Target, an ASCH domain-containing protein from the Parcubacteria group: MNTHTLHLNSSPFNKILDGLKTIESRLNDEKRRGFSVGDQLIFINRENGAEIQSTIIALHHFPSFTNLFFNLPNEKFGGESFEVLLQEINQFYSSEDEKCWGVVGIEFKINSHSI

Starting binder, a nanobody (VHH): QVQLVESGGGLVRTGGSLRLSCAASGSDDSSFKHKWYRQAPGLQREWIATISASGKAEYASSVEGRFTGSRENEETVYLYLNNLEPEDTAVYYCEVIDLSEREPYWGQGTQVTVSS

In silico complex, binder last:
């Protein structure tokens, strides 16, 4: 069982805190290819350093973010529409990046105090 | 935290060449994508090239055939500016995208001046 970290801006971070977001989408790069179900995933708010501890409960692999957002429940990404999710991700990643790496939906559950 | 070092700008005559470099460092686990932009006085910033993590390059039509991008390693790319014209005078910026953290970083820019 390994522990991983991911940095997020306050908005997606707070959506995780509020229970609105339970899947994070990323390129399936070398770092993500080291993720396994059951691993610990610590989200770090890059603006204030706050942390959320979570456990990876599923890894959903797709060839593109279009396929990922089409096949997974959009409400699990924090309540944005399909079009907004794609628009936001396309600011960072291109189809060439997706072709090179593939993409992954990282589904997680926040750890409770009494674990 | 990614740190950028840009270099290679300068003054050159029409028809001359320069090599710009952009070096990004900060994380062993990250893959980087490098983008080049330029901004002439009074104009909006213009995308001119992208060098992917694998080293594949794409170019804006305004520079294709004259500019060549290459990846030296995971952190460092070069942009070769050939057959420069006065219209190429601008501040050239490198943007580095940390693909692992989904975070962009910007250099402070390097001035390229092409004299007739």
């Amino acid at each position: 069982m390994n522990t991983h970290t991911l940095h997020l801006n306050s908005s997606p971070f707070n959506k995780i805190l509020d229970g609105l977001k339970t899947i994070e989408s990323r390129l399936n790069d070398e770092k993500r290819r080291g993720f396994s179900v059951g691993d610990q995933l610590i989200f770090i708010n890059r603006e204030n350093g706050a942390e959320i501890q979570s456990t990876i409960i599923a890894l959903h692999h797709f060839p593109s973010f279009t396929n990922l957002f089409f096949n997974l429940p959009n409400e699990k990404f924090g309540g944005e529409s399909f079009e907004v999710l794609l628009q936001e991700i396309n600011q960072f990643y291109s189809s060439e990046d997706e072709k090179c790496w593939g993409v992954v939906g990282i589904e997680f559950k926040i750890n409770s105090h009494s674990i | 935290q990614v740190q950028l070092v840009e270099s290679g700008g300068g003054l050159v005559r029409t028809g001359g060449s320069l090599r710009l470099s952009c070096a990004a460092s900060g994380s062993d686990d990250s893959s980087f994508k490098h983008k080049w932009y330029r901004q002439a006085p009074g104009l909006q910033r213009e995308w001119i090239a992208t060098i992917s993590a694998s080293g594949k390059a794409e170019y804006a039509s305004s520079v294709e055939g004259r500019f060549t991008g290459s990846r030296e390693n995971e952190e460092t790319v070069y942009l070769y500016l050939n057959n420069l014209e006065p219209e190429d005078t601008a501040v050239y910026y490198c943007e580095v995208i940390d693909l692992s953290e989904r975070e962009p970083y910007w250099g402070q820019g390097t001035q390229v001046t092409v004299s007739s």

The site spans target strand residues H7 and E24 to L27, helical residues including K31, R32, F92, E96, D97 and W101, and loop residues such as D29, R46 and Y93. The nanobody starts out contacting it mainly through CDR3, while K33 in CDR1 and K56 in CDR2 form salt bridges with target D97 and E96, respectively. Numbering is sequential along each chain. All structures and binding changes here come from a computational model, not from measurement.

## Variant 1: A57T

Where A57T is made, predicted affinity is essentially preserved. Neither alanine nor threonine at this CDR2 position makes steady contact with the target, which probably explains the tolerance. The starting sequence remains the best design so far.

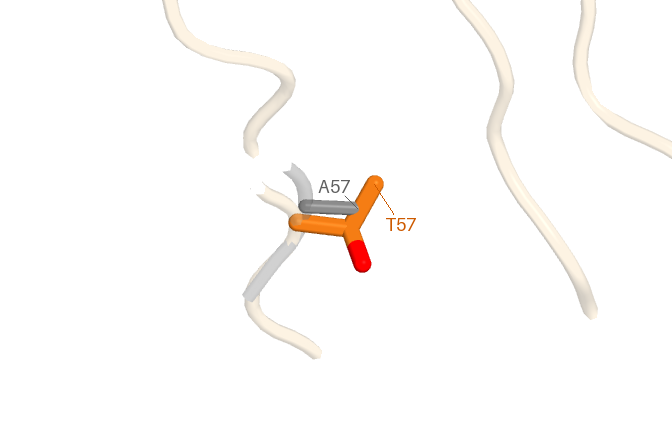
A57T, with the old side chain in gray and the new one in orange; target residues, blue in these close-ups, are too distant to appear. Dashes in these pictures mark polar contacts in a single prediction; the text follows the consensus of the predictions, so the two can differ.

## Variant 2: E101Y

There is reason to expect that E101Y makes binding much weaker. In CDR3, E101 forms a salt bridge with target K31, hydrogen bonds and packs with target H7, and bonds through its backbone to target R46. The variant has no reliable modeled pose, plausibly because tyrosine removes the charge and adds a bulky ring. It is dropped.

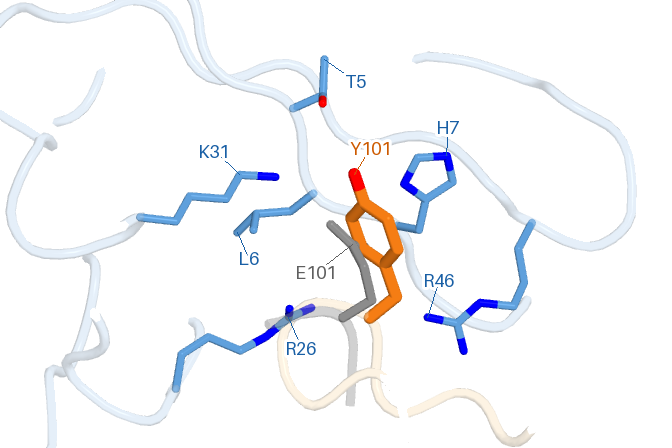
E101Y near target H7, R26, K31 and R46.

## Variant 3: L99Y/S100G/R102Q

One would expect L99Y/S100G/R102Q to bind far more weakly than the best design so far. In the unmutated CDR3, L99 packs against target L27 and Y93, S100 hydrogen bonds to target D29 and R32, and R102 pairs with target E24. Glycine removes the serine hydroxyl and may loosen the loop, but the variant cannot be placed with confidence and no single mutation can be blamed. None is kept.

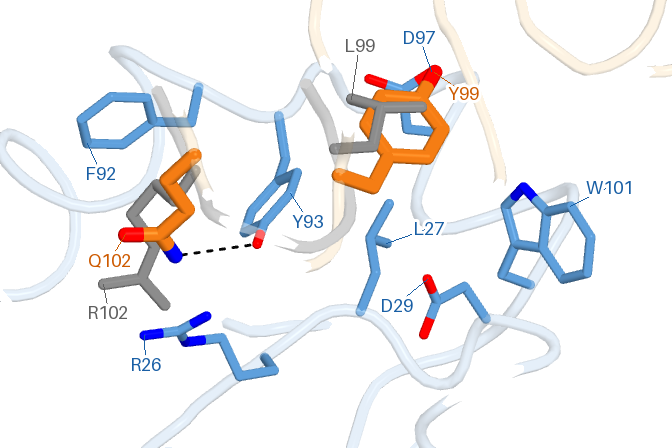
R102Q and L99Y among target R26, L27, F92, Y93 and W101.

## Variant 4: I97N/S100D/R102V

Modeling suggests that, upon I97N/S100D/R102V, the binder loses much of its affinity. I97 and R102 both lie against target F92, a contact that polar asparagine and short valine may struggle to keep. Aspartate at 100 could also repel target D29. With no dependable pose, these remain inferences, and the variant is set aside.

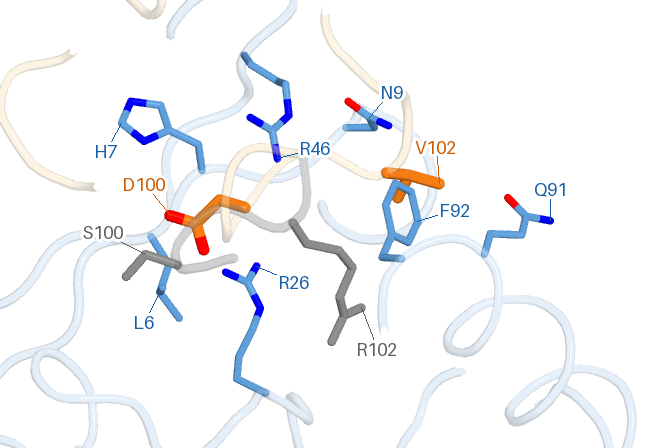
S100D and R102V laid onto the earlier pose, near target H7, R26, R46 and F92.

## Variant 5: D29G/L99M/S100Y

Change: D29G/L99M/S100Y. Predicted effect on the binder's hold: much looser. The binder's D29, in CDR1, only grazes target K31, so the CDR3 mutations are the likelier cause. Tyrosine may be too large for the spot where S100 bonds to target D29 and R32. No convincing pose emerges, and the starting sequence stands.

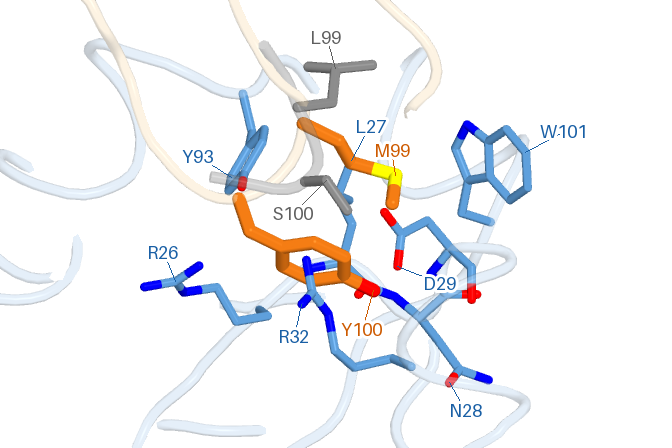
S100Y and L99M overlaid on the earlier pose, beside target L27, D29, R32 and Y93.

## Variant 6: S52H

With S52H, predicted affinity climbs sharply. Serine at this CDR2 position has no lasting target contact, whereas histidine packs against target E96. Binder S31 and L99 also gain packing on target W101. The larger, polar ring seems to suit the acidic neighbor and may settle the other loops against the target. This becomes the best design so far.

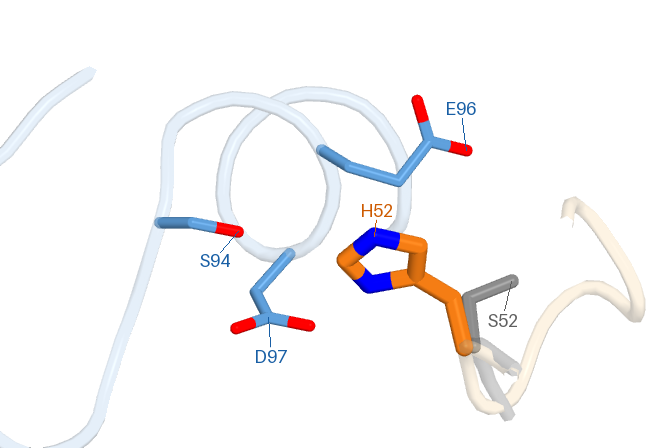
S52H beside target S94, E96 and D97.

## Variant 7: D29Y/L99F/S100M

D29Y/L99F/S100M is expected to make binding much weaker. Binder D29 now rests against target K31, and L99 fits among target L27, Y93 and W101. Phenylalanine may crowd that space, while methionine cannot replace the hydrogen bonds of the S100 hydroxyl. The model finds no reliable pose, and the mutations are not kept.

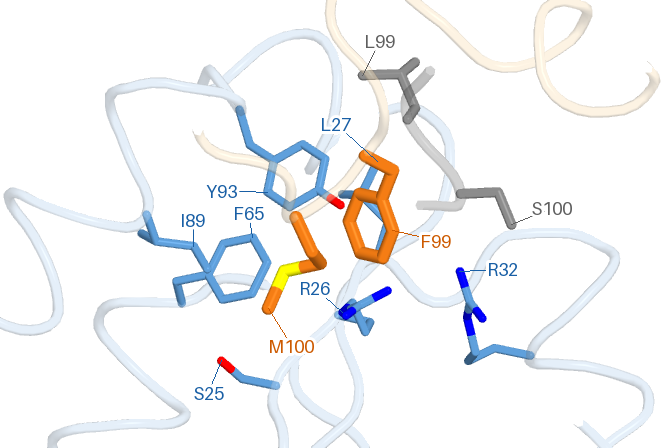
L99F and S100M laid onto the earlier pose, near target R26, L27, R32 and Y93.

## Variant 8: L99F/R102K/E103L

Compared with the best design so far, L99F/R102K/E103L should bind far more weakly, according to the model. Leucine at 103 cannot form the salt bridge that E103 makes with target R46. Lysine keeps the charge of R102 but lacks its flat, hydrogen-bonding head, and phenylalanine again enlarges position 99. The pose is too uncertain to separate these effects, and the variant is discarded.

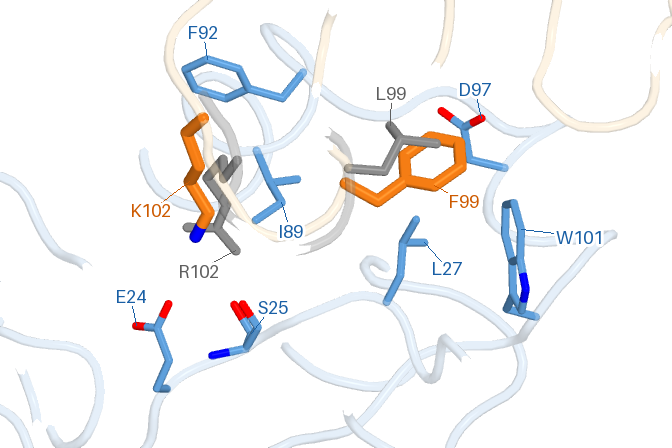
R102K and L99F overlaid on the earlier pose, among target E24, L27, F92 and W101.

## Variant 9: D29Y/S31M/R102Q

Modeling suggests that the binder gains affinity upon D29Y/S31M/R102Q. In CDR1, Y29 packs on target E30 as well as K31, and M31 reaches target D29 as well as W101.

In CDR3, Q102 gives up arginine's salt bridge with target E24 and its packing on I89. It keeps the hydrogen bond to the target S25 backbone and the packing on R26, F92 and Y93, and no longer puts a positive charge beside R26. Broader packing and less repulsion could both contribute.

All three mutations carry forward. D29Y and R102Q appeared in variants 7 and 3, which points to their companions as the trouble there.

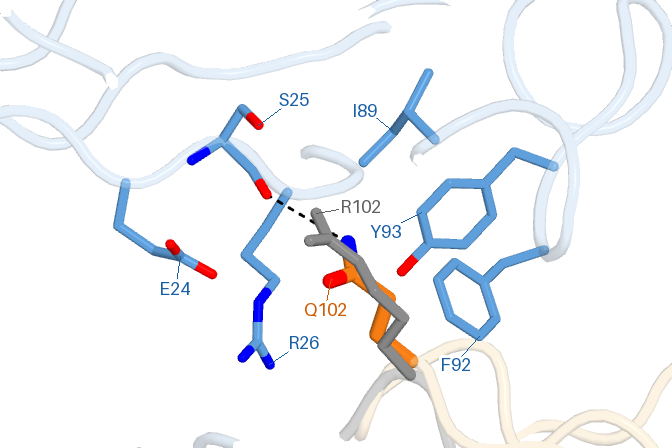
R102Q among target E24, S25, R26, F92 and Y93.

## Variant 10: E101Y

Change: E101Y, on the updated design. Expected effect on the binder's hold: much looser, again with no trustworthy pose. E101 no longer contacts target H7 here but retains its salt bridge with K31 and backbone bond to R46. The repeated result suggests that its charge or fit matters even without H7, so glutamate stays.

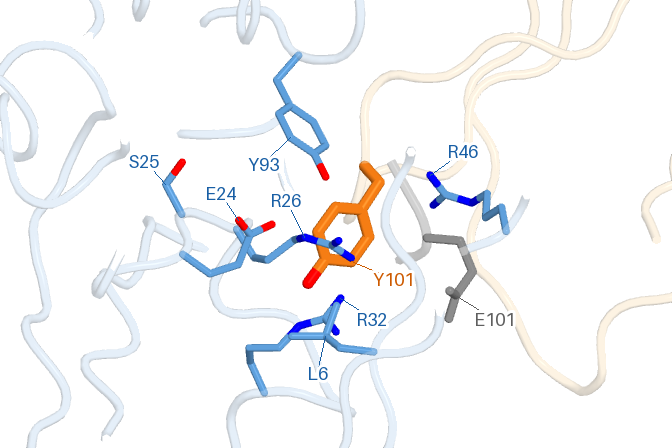
E101Y laid onto the earlier pose, near target E24, R26, R32 and R46.

## Variant 11: Y29F/H52S/A57T

Where Y29F/H52S/A57T is made, computed affinity falls steeply. F29 packs on target E30 and K31 just as tyrosine does, and T57 stays out of contact. S52, however, only brushes target E96, and binder S100 loses a hydrogen bond to target R32. Given variants 1 and 6, removing the histidine is the most likely cause. The variant is dropped.

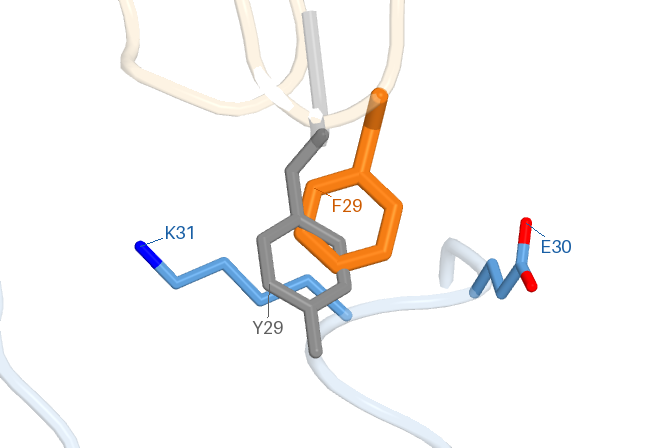
Y29F beside target E30 and K31.

## Variant 12: S100K/E101Q/Q102L

There is reason to expect much weaker binding from S100K/E101Q/Q102L. Lysine brings a positive charge toward target R26 and R32, glutamine cannot form the salt bridge with target K31, and leucine has no polar group for the target S25 backbone. Any of these could matter, as the binding pose is unresolved. None carries forward.

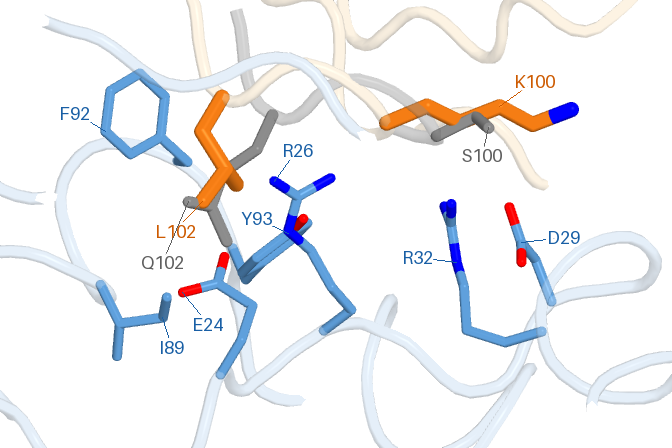
Q102L and S100K among target R26, D29, R32, F92 and Y93.

## Variant 13: Q102I

One would expect Q102I to bind far more weakly than the best design so far. Isoleucine still packs on target R26, F92 and Y93, but the hydrogen bond to the S25 backbone disappears. Binder K33 and L99 also lose packing on target D97, and I97 on target F92. Packing alone appears insufficient here: the polar tip shared by glutamine and arginine may help seat the loop. Q102 stays.

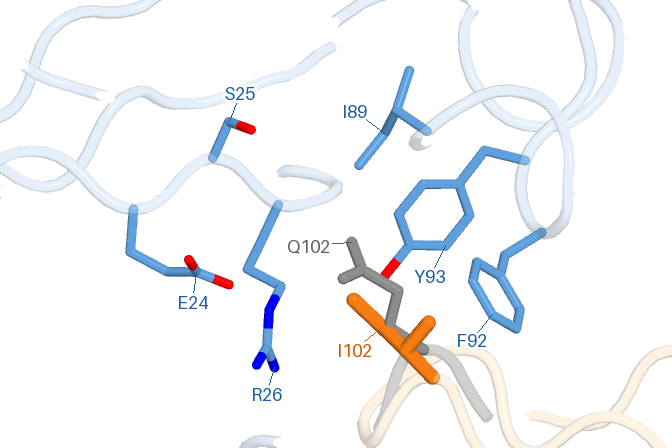
Q102I near target S25, R26, F92 and Y93.

## Variant 14: S100F/E101D/Q102N

Upon S100F/E101D/Q102N, the modeled binder loses much of its affinity and has no well-defined pose. Aspartate and asparagine keep the original chemistry but may be too short to reach target K31 and S25. Phenylalanine meanwhile replaces the S100 hydroxyl with a large ring, so length alone is not tested. The variant is set aside.

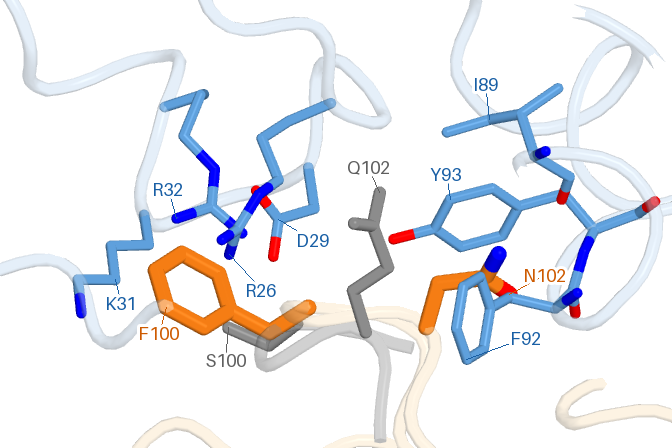
Q102N and S100F overlaid on the earlier pose, near target R26, D29, R32 and F92.

## Variant 15: Y29S/L99V/S100Y

Change: Y29S/L99V/S100Y. Predicted effect on the binder's hold: much looser. Smaller side chains may forfeit the packing of Y29 on target E30 and K31 and of L99 on target Y93 and D97, while tyrosine again replaces the small S100. No credible pose is available to confirm this, and the best design so far is unchanged.

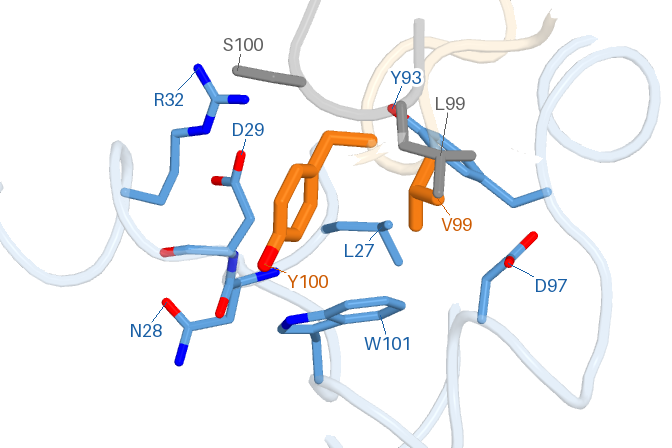
S100Y and L99V laid onto the earlier pose, beside target D29, R32, Y93 and D97.

## Variant 16: D28I/S54T/P104I

With D28I/S54T/P104I, predicted affinity rises. In CDR3, I104 packs on target Q91 in addition to F92, which proline already touched. Position 28 in CDR1 makes no steady contact before or after. In CDR2, T54 trades the S54 hydrogen bond to target E96 for glancing contact with E96, C100 and W101, and binder M31 loses its packing on target D29. The added packing at 104 may help, but the contacts do not fully explain the gain. All three mutations are kept.

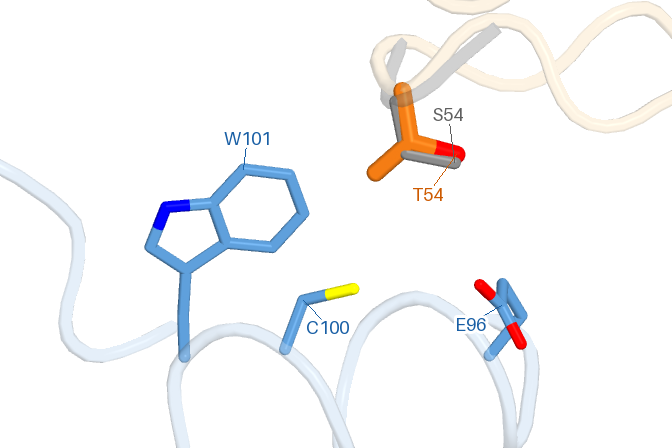
S54T near target E96, C100 and W101.

## Final design and target preferences

The best design overall carries D28I/D29Y/S31M/S52H/S54T/R102Q/P104I. It has a confidently modeled interface and is predicted to bind far more tightly than the starting nanobody.

Final sequence: QVQLVESGGGLVRTGGSLRLSCAASGSIYSMFKHKWYRQAPGLQREWIATIHATGKAEYASSVEGRFTGSRENEETVYLYLNNLEPEDTAVYYCEVIDLSEQEIYWGQGTQVTVSS

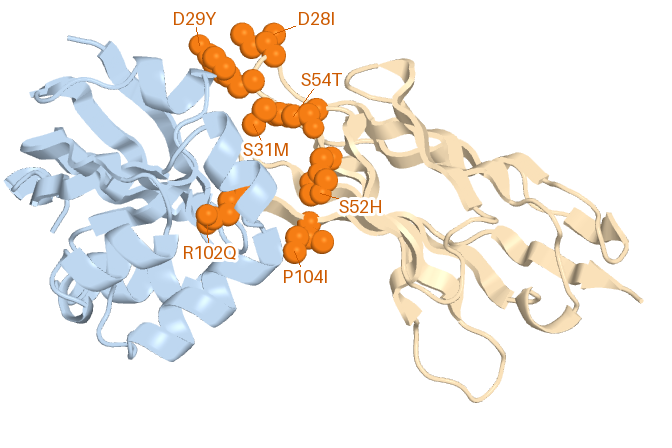
The final complex, with the target in pale blue, the binder in pale orange and side chains that differ from the start as orange spheres.

The predictions favor a CDR3 that combines nonpolar packing with precisely placed polar groups. I97, L99 and I104 cover the target's Q91, F92 and Y93 patch. Small S100 bonds to target D29 and R32, and acidic E101 and E103 pair with target K31 and R46. Position 102 appears to need a long, polar side chain that reaches the target S25 backbone, with glutamine sparing it a like charge beside R26.

Outside CDR3, histidine at 52 against target E96 is the clearest single predicted gain. K33 and K56 supply positive partners for target D97 and E96, while Y29 and M31, favored as part of a combination, pack on target K31 and W101.

The predictions argue against tyrosine at 101, isoleucine at 102 and a return to serine at 52. Every variant that replaces L99 or S100 also fares much worse, though always alongside other mutations, so both are best left in place.